User: Which surface does this nanobody cover on its target, a MarR family transcriptional regulator from a Chloroflexota bacterium?

Target: MPGQMYDPAIQRAVLEKLARWRQLPEGDLIGMLSPVERLRYRPEALDDLEWDGLIVARDAGDERVVSITEAGEAWLRQRGGIQSEGGGAA

Starting nanobody: QVQLQESGGGLVQPGGSLRLSCAASGFTVSSVPMGWFRQAPGKEREFVAASYVNLGFTNYADSVKGRFTISTDNAKNTVYLQMNSLNSGDTAVYYCAANLKGRGRWLFPEGYNYWGQGTQVTVSS

The predicted pose of the binder on its target:
């Protein structure tokens, strides 16, 4: 979405699936999202995560296969809490 | 022309091991997603393991991770499922599957368009 840095809820949901499964084709990743998360999901979310070094993506014909990195796992451990809501710690 | 033939099922004691084989013809197993699924009586077919050798992709259901290993012998065009530390929850018909569509869901049965006949694995107490 223009003017926003990220959608933290979608980034977290994507990284959580990848932490559990290690690597997923994008089709399985999308299929594991909740209905609300799927409405918010955009393919650019993977580009943003890859730019930040949190995932690696590879082309597989008509599909992308994405894997979580150590940085992505660390992101979940350190920032996996509520960044946009209960963020009284900020 | 595309065919998948499972073998290696049987009766085994808890804690035992079995290796299932899936011989394929009509395509190269390393060049597509290959999956193992299982179906216990009264349950839906569930994901066990998948690989896509040429992409270095491998994945397992949580219930079998650490106990089962998917592998491939390219010379025999055969995919294997090594099953160790078997328990009664592993009793099921096991199916080999291939996704020759190149897209879709690799961790779900609906992502696969070719299936073997299945081989029964029974873990008896």
């Amino acid at each position: 979405m223009p003017g926003q840095m990220y959608d933290p809820a979608i980034q977290r949901a994507v990284l959580e699936k990848l932490a559990r499964w290690r690597q997923l084709p994008e089709g399985d990743l999308i299929g594991m999202l909740s209905p609300v998360e799927r409405l918010r999901y955009r393919p650019e979310a993977l580009d943003d995560l890859e730019w930040d070094g949190l995932i690696v993506a590879r082309d597989a014909g008509d599909e992308r296969v994405v894997s979580i990195t150590e940085a992505g796992e660390a992101w979940l451990r350190q920032r996996g809490g509520i960044q946009s809501e209960g963020g009284g710690a900020a | 022309q595309v065919q998948l033939q499972e073998s290696g099922g049987g009766l085994v004691q808890p804690g035992g091991s079995l290796r299932l084989s899936c011989a394929a013809s009509g395509f190269t197993v390393s060049s597509v997603p290959m999956g193992w699924f299982r179906q216990a009586p009264g349950k839906e077919r569930e994901f066990v393991a998948a690989s896509y050798v040429n992409l270095g992709f491998t994945n397992y259901a949580d219930s079998v991770k650490g106990r089962f290993t998917i592998s491939t012998d390219n010379a025999k065009n055969t995919v294997y499922l090594q099953m160790n530390s078997l328990n009664s929850g592993d009793t099921a018909v096991y199916y080999c599957a291939a996704n020759l569509k190149g897209r879709g869901r690799w961790l779900f049965p609906e992502g696969y368009n070719y299936w073997g006949q299945g081989t029964q694995v029974t873990v008896s107490s």

Advisor: It covers a helical patch and the neighboring strands and loop, spanning target Arg20 to Met32 and Arg58 to Val65, using CDR2, CDR3 and some framework. Numbering is sequential along each chain, not an antibody scheme. All structures and binding effects here are computed, and none is measured.

User: In CDR3, binder Arg105 rests on target Gly27 and Asp28. Does Arg105Leu improve predicted binding?

Advisor: Yes, it does, and this becomes the running best. Leucine lies against the same helical residues. Arginine shows no salt bridge to Asp28, so a compact nonpolar side chain probably covers this spot better than a long charged one.

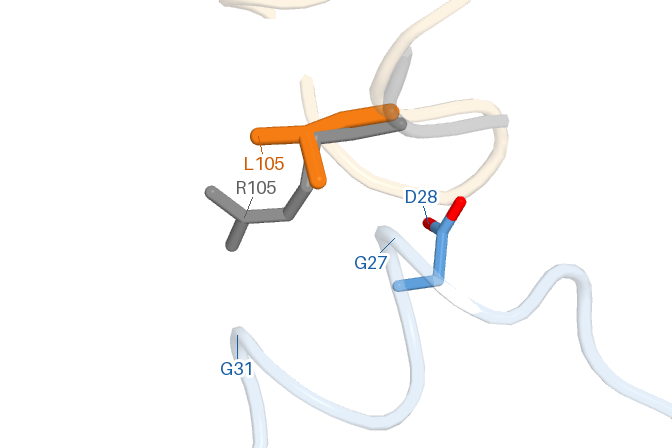
Arg105Leu is shown with the old side chain gray, the new one orange, and target Gly27, Asp28 and Gly31 blue. Throughout, dashed lines are the polar contacts of just the one model drawn; the text counts only contacts that most of the models share.

User: In CDR2, Leu55 touches target Ala60, and its backbone hydrogen-bonds to target Arg58. What's the verdict on Leu55Trp?

Advisor: Favorable: stronger predicted binding, so it joins Leu105 in the running best. Tryptophan keeps both contacts and adds target Asp59 and Gly61, its broad ring likely suiting this strand and loop. Binder Thr58 also gains a backbone hydrogen bond to target Gln23.

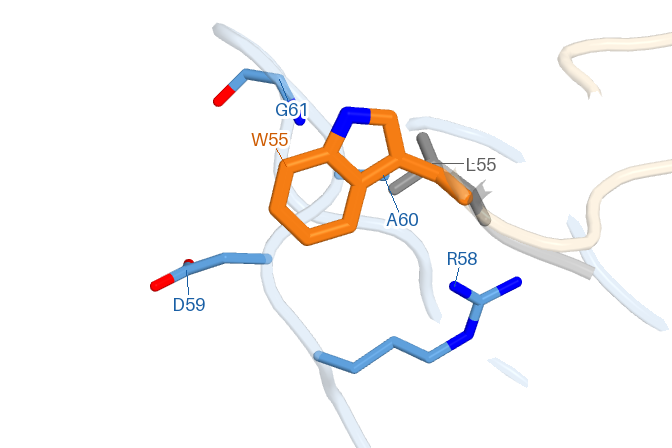
Leu55Trp is shown with target Arg58, Asp59, Ala60 and Gly61.

User: CDR3's Arg103 only grazes target Asp62 and Glu63. True or false: Arg103Tyr weakens binding.

Advisor: False; predicted binding barely shifts, and arginine stays. Tyrosine just brushes Glu63, so neither side chain seems to contribute much here.

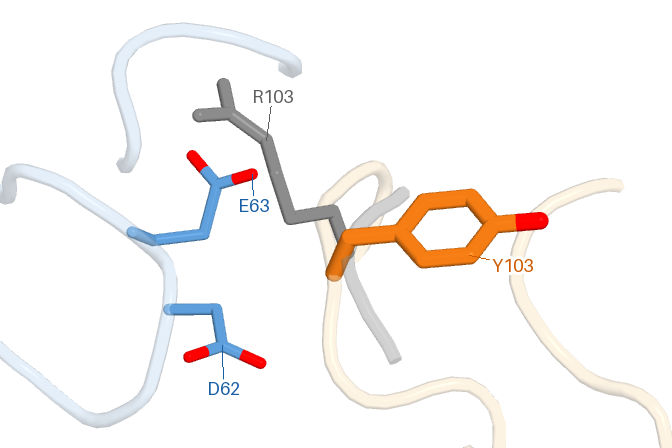
Arg103Tyr is shown with target Asp62 and Glu63.

User: Asn113, in CDR3, has no lasting contact with the target. Does Asn113Asp make a better binder?

Advisor: No, it's predicted to be no different, and it isn't kept. Aspartate makes no stable contact either.

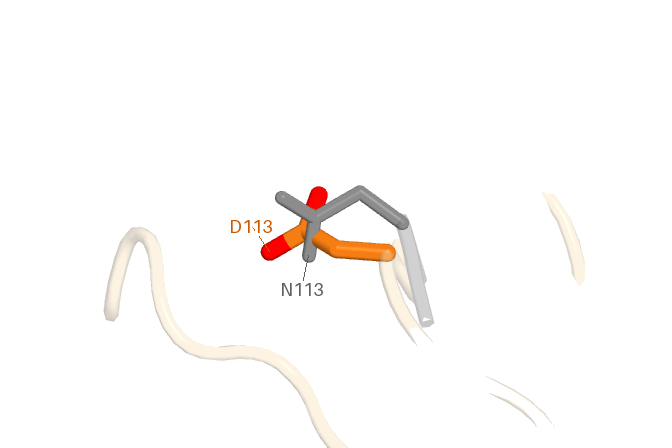
Asn113Asp is shown, with no target residue close enough to draw.

User: Binder Thr58 bonds to target Gln23 through its backbone, and Leu105 lies on target Gly27 and Asp28. What's the verdict on Thr58Phe/Leu105Thr?

Advisor: Unfavorable: much weaker predicted binding, so both are dropped. No reliable bound arrangement emerges. Short, polar threonine may cover the helix poorly, but this round cannot separate the mutations.

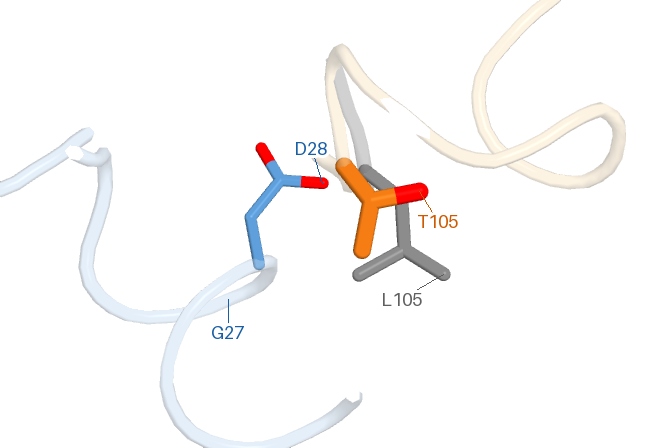
Leu105Thr is shown with target Gly27 and Asp28.

User: CDR3's Lys101 makes no consistent target contact. True or false: Lys101Ser weakens binding.

Advisor: False; the prediction hardly moves, and the running best stands. Serine doesn't engage the target either. Binder Gly104 gains a backbone hydrogen bond with target Asp28 while Leu105 loses its contact there, changes that may offset each other.

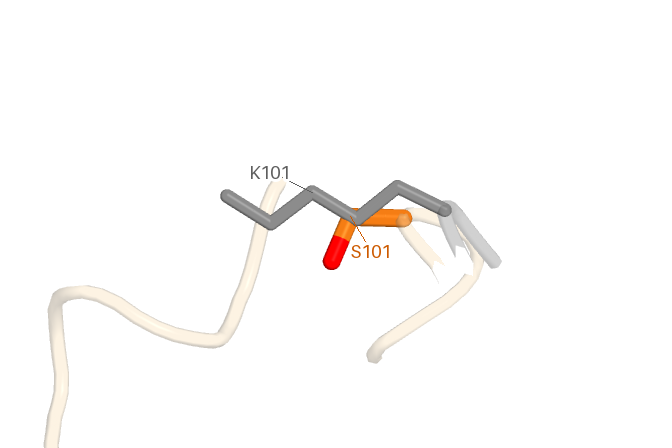
Lys101Ser is shown, with no target residue in range.

User: In CDR3, Trp106 sits against target Pro25, Glu63 and Val65, its backbone bonded to Asp28. Phe108 touches target Asp28 and Met32. Does Trp106Lys/Phe108Val improve binding?

Advisor: No, it's predicted to be far worse, and the pair is discarded. There is no dependable pose. Losing both aromatic rings probably strips away much nonpolar packing, though neither mutation can be blamed individually.

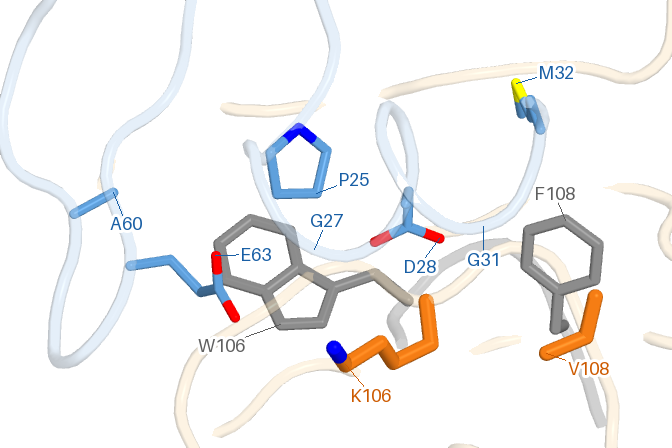
Trp106Lys/Phe108Val is laid onto the earlier pose, near target Pro25, Asp28, Met32 and Glu63.

User: What's the verdict on Leu105Phe, where leucine meets target Gly27 and Asp28?

Advisor: Unfavorable: weaker predicted binding, so leucine stays. Phenylalanine touches Gly27 and forms a backbone hydrogen bond to Asp28, but no longer packs against that aspartate. A rigid ring may fit this helix less well than an aliphatic chain.

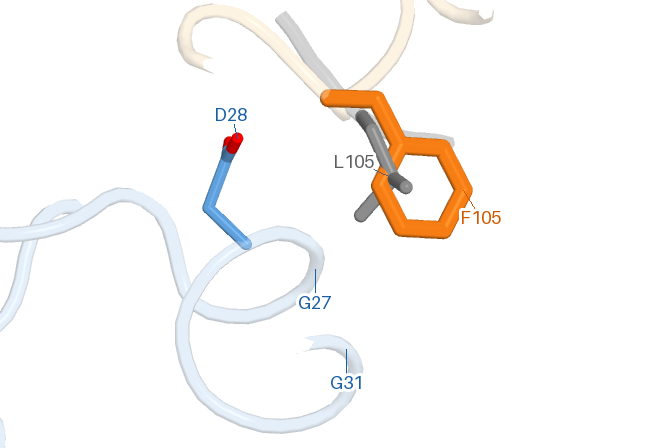
Leu105Phe is shown with target Gly27, Asp28 and Gly31.

User: CDR2's Phe57 nestles against target Gln23, Pro25 and Val65. True or false: Phe57Trp weakens binding.

Advisor: True, it's predicted to weaken and is set aside. Tryptophan touches Gln23 and hydrogen-bonds to its backbone, but loses Pro25 and Val65 as the binder shifts. Trp55 gives up its bond to target Arg58 and its contacts with Asp59 and Gly61, instead bonding to Gln23 and leaning on Arg58 and Val65. The larger ring seems too big for the original fit.

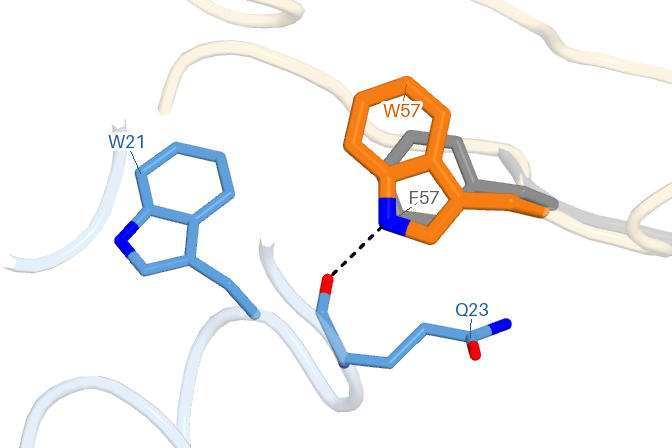
Phe57Trp is shown with target Trp21 and Gln23, the old binder laid onto the new pose.

User: Does Phe57Leu, at that same site against target Gln23, Pro25 and Val65, make a better binder?

Advisor: No, a far worse one by prediction, so phenylalanine remains. The complex has no convincing pose. Leucine is nonpolar too, which suggests that the ring's size and flat shape matter.

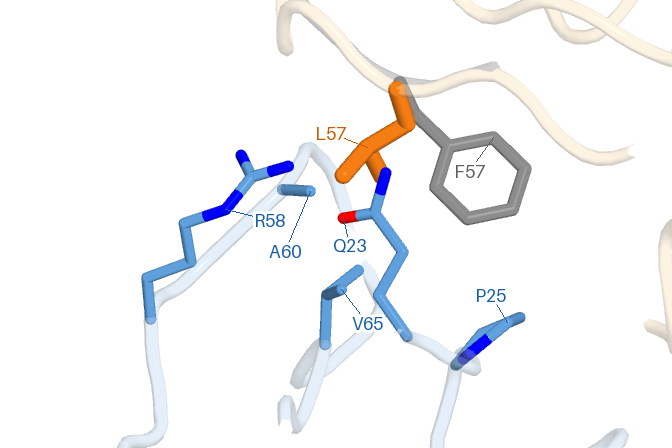
Phe57Leu is laid onto the earlier pose, near target Gln23, Pro25 and Val65.

User: What's the verdict on Thr58Tyr, given that CDR2 threonine's backbone bond to target Gln23?

Advisor: Indifferent: no real predicted change, and threonine stays. The bond survives, as it needs no particular side chain. Tolerance of a ring here hints that Leu105Thr drove the earlier pair's loss, without proving it.

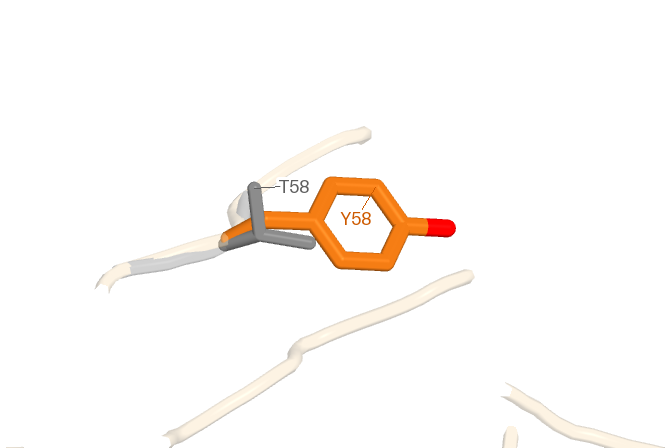
Thr58Tyr is shown, with no target residue near enough to draw.

User: Gly56, in CDR2, just skims target Arg58. True or false: Gly56Asn weakens binding.

Advisor: False; computed binding is about the same, and glycine is retained. Asparagine's backbone hydrogen-bonds to Arg58, but an extra bond need not bring a net gain.

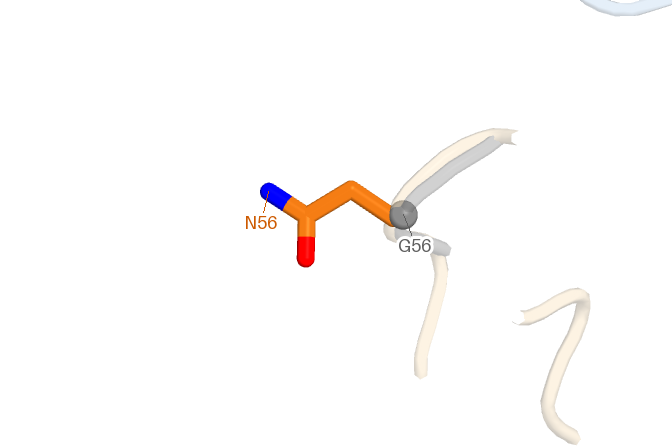
Gly56Asn is shown, with no target residue in range.

User: CDR2's Tyr52 lightly brushes target Ala60 and Gly61, while Thr58 has its backbone bond to target Gln23. Does Tyr52Phe/Thr58Ala improve binding?

Advisor: No, predicted binding is much worse, and neither is kept. No trustworthy pose is found, which those modest contacts don't explain. Each mutation removes a hydroxyl that might support CDR2's shape, but their effects cannot be separated.

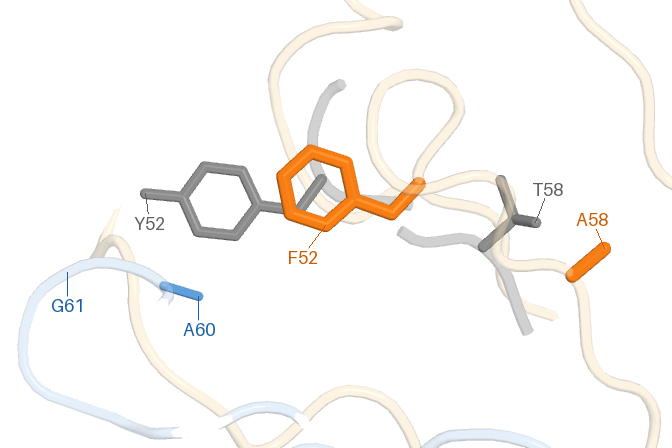
Tyr52Phe/Thr58Ala is shown with target Ala60 and Gly61.

User: What's the verdict on Leu105Met, replacing the leucine on target Gly27 and Asp28?

Advisor: Indifferent: predicted binding holds level, and leucine stays. Methionine touches Asp28 but not Gly27. Being nonpolar, flexible and similar in size, it plausibly does the same job.

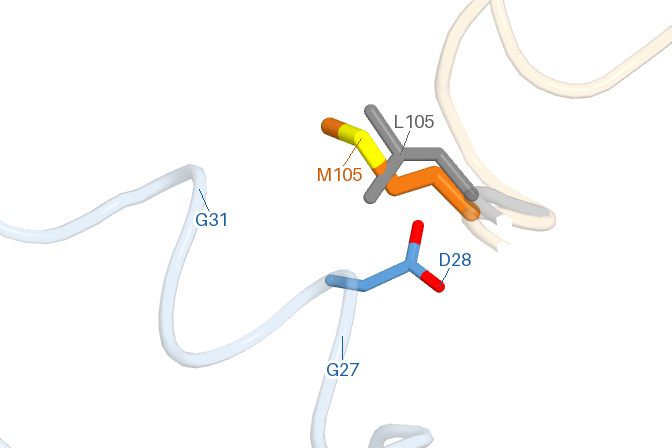
Leu105Met is shown with target Gly27, Asp28 and Gly31.

User: CDR2's Asn54 has no stable target contact, while Trp55 covers target Asp59, Ala60 and Gly61 and bonds to Arg58. True or false: Asn54Ser/Trp55Leu weakens binding.

Advisor: True, it's predicted to be weaker, so the running best is unchanged. Serine makes no lasting contact. Leucine keeps only Ala60 and the backbone bond to Arg58, and binder Thr58 loses its bond to target Gln23. This mirrors the earlier gain from Leu55Trp alone, making the lost ring the likely cause.

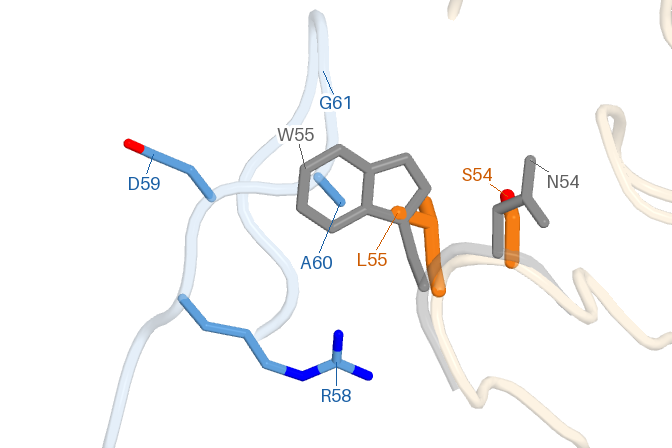
Asn54Ser/Trp55Leu is shown with target Arg58, Asp59, Ala60 and Gly61.

User: Neither Lys101 nor Asn113 holds a contact with the target. Does Lys101Ser/Asn113Asp make a better binder?

Advisor: Yes, in the prediction it does, and both enter the running best, although each alone changed little. Neither new residue steadily touches the target, so contacts don't explain the gain. Together they lower CDR3's net charge, which might alter how the loop sits.

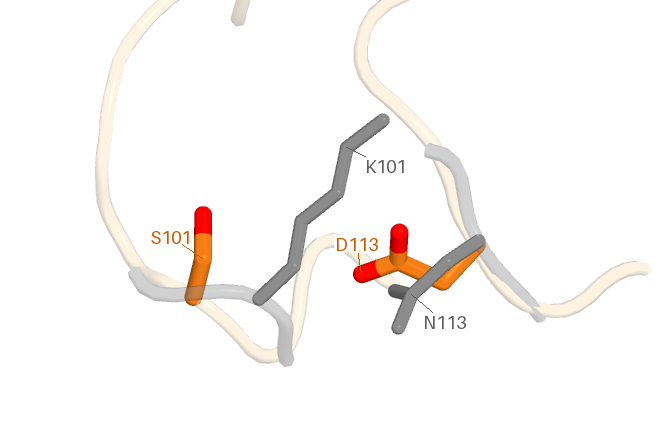
Lys101Ser/Asn113Asp is shown, with no target residue close enough to draw.

User: What's the verdict on Phe57Ser, replacing the ring against target Gln23, Pro25 and Val65?

Advisor: Unfavorable: far weaker predicted binding, and phenylalanine stays. No credible pose forms. Small, polar serine probably leaves the proline and valine uncovered, consistent with a site that suits phenylalanine's size and shape.

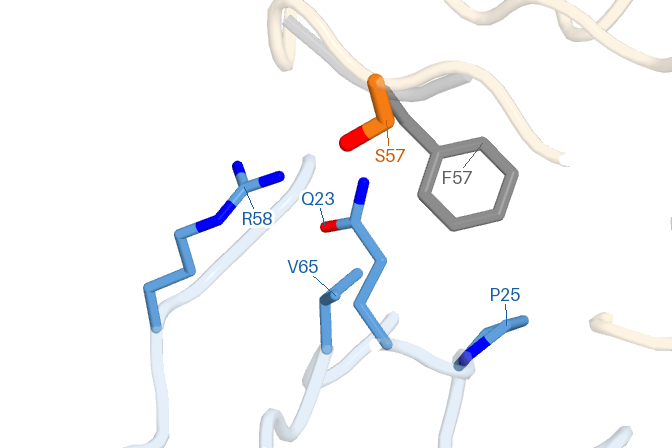
Phe57Ser is laid onto the earlier pose, near target Gln23, Pro25 and Val65.

User: Which design is best overall?

Advisor: The one carrying Leu55Trp/Lys101Ser/Arg105Leu/Asn113Asp. It is predicted to bind far better than the start, with moderate confidence in the modelled interface.

Final nanobody: QVQLQESGGGLVQPGGSLRLSCAASGFTVSSVPMGWFRQAPGKEREFVAASYVNWGFTNYADSVKGRFTISTDNAKNTVYLQMNSLNSGDTAVYYCAANLSGRGLWLFPEGYDYWGQGTQVTVSS

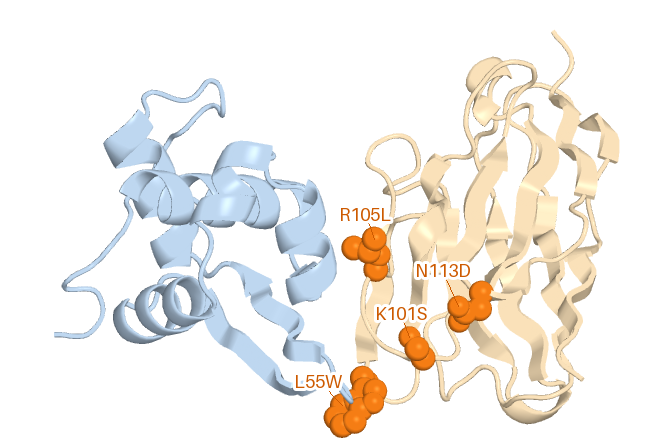
The final complex has the target pale blue, the binder pale orange, and side chains that differ from the start as orange spheres.

User: What does this target want from a binder?

Advisor: The predictions favor well-fitted nonpolar side chains. In CDR2, that means tryptophan at 55 across target Asp59 to Gly61, and phenylalanine at 57 against target Gln23, Pro25 and Val65. In CDR3, they favor leucine or methionine at 105 beside target Asp28, with Trp106 and Phe108 retained to cover target Pro25, Val65 and Met32. Ser101 and Asp113 help as a pair.

Other contacts are present but never varied. Binder Leu107 touches target Trp21, Asp28 and Met32, binder Asn59 bonds to the backbone of target Trp21 and Gln23, and binder Asp62 forms a salt bridge with target Arg20.

The predictions argue against arginine or phenylalanine at binder position 105, leucine at 55, and tryptophan, leucine or serine at 57. They also disfavor Trp106Lys/Phe108Val, Thr58Phe/Leu105Thr and Tyr52Phe/Thr58Ala, each judged only as a pair.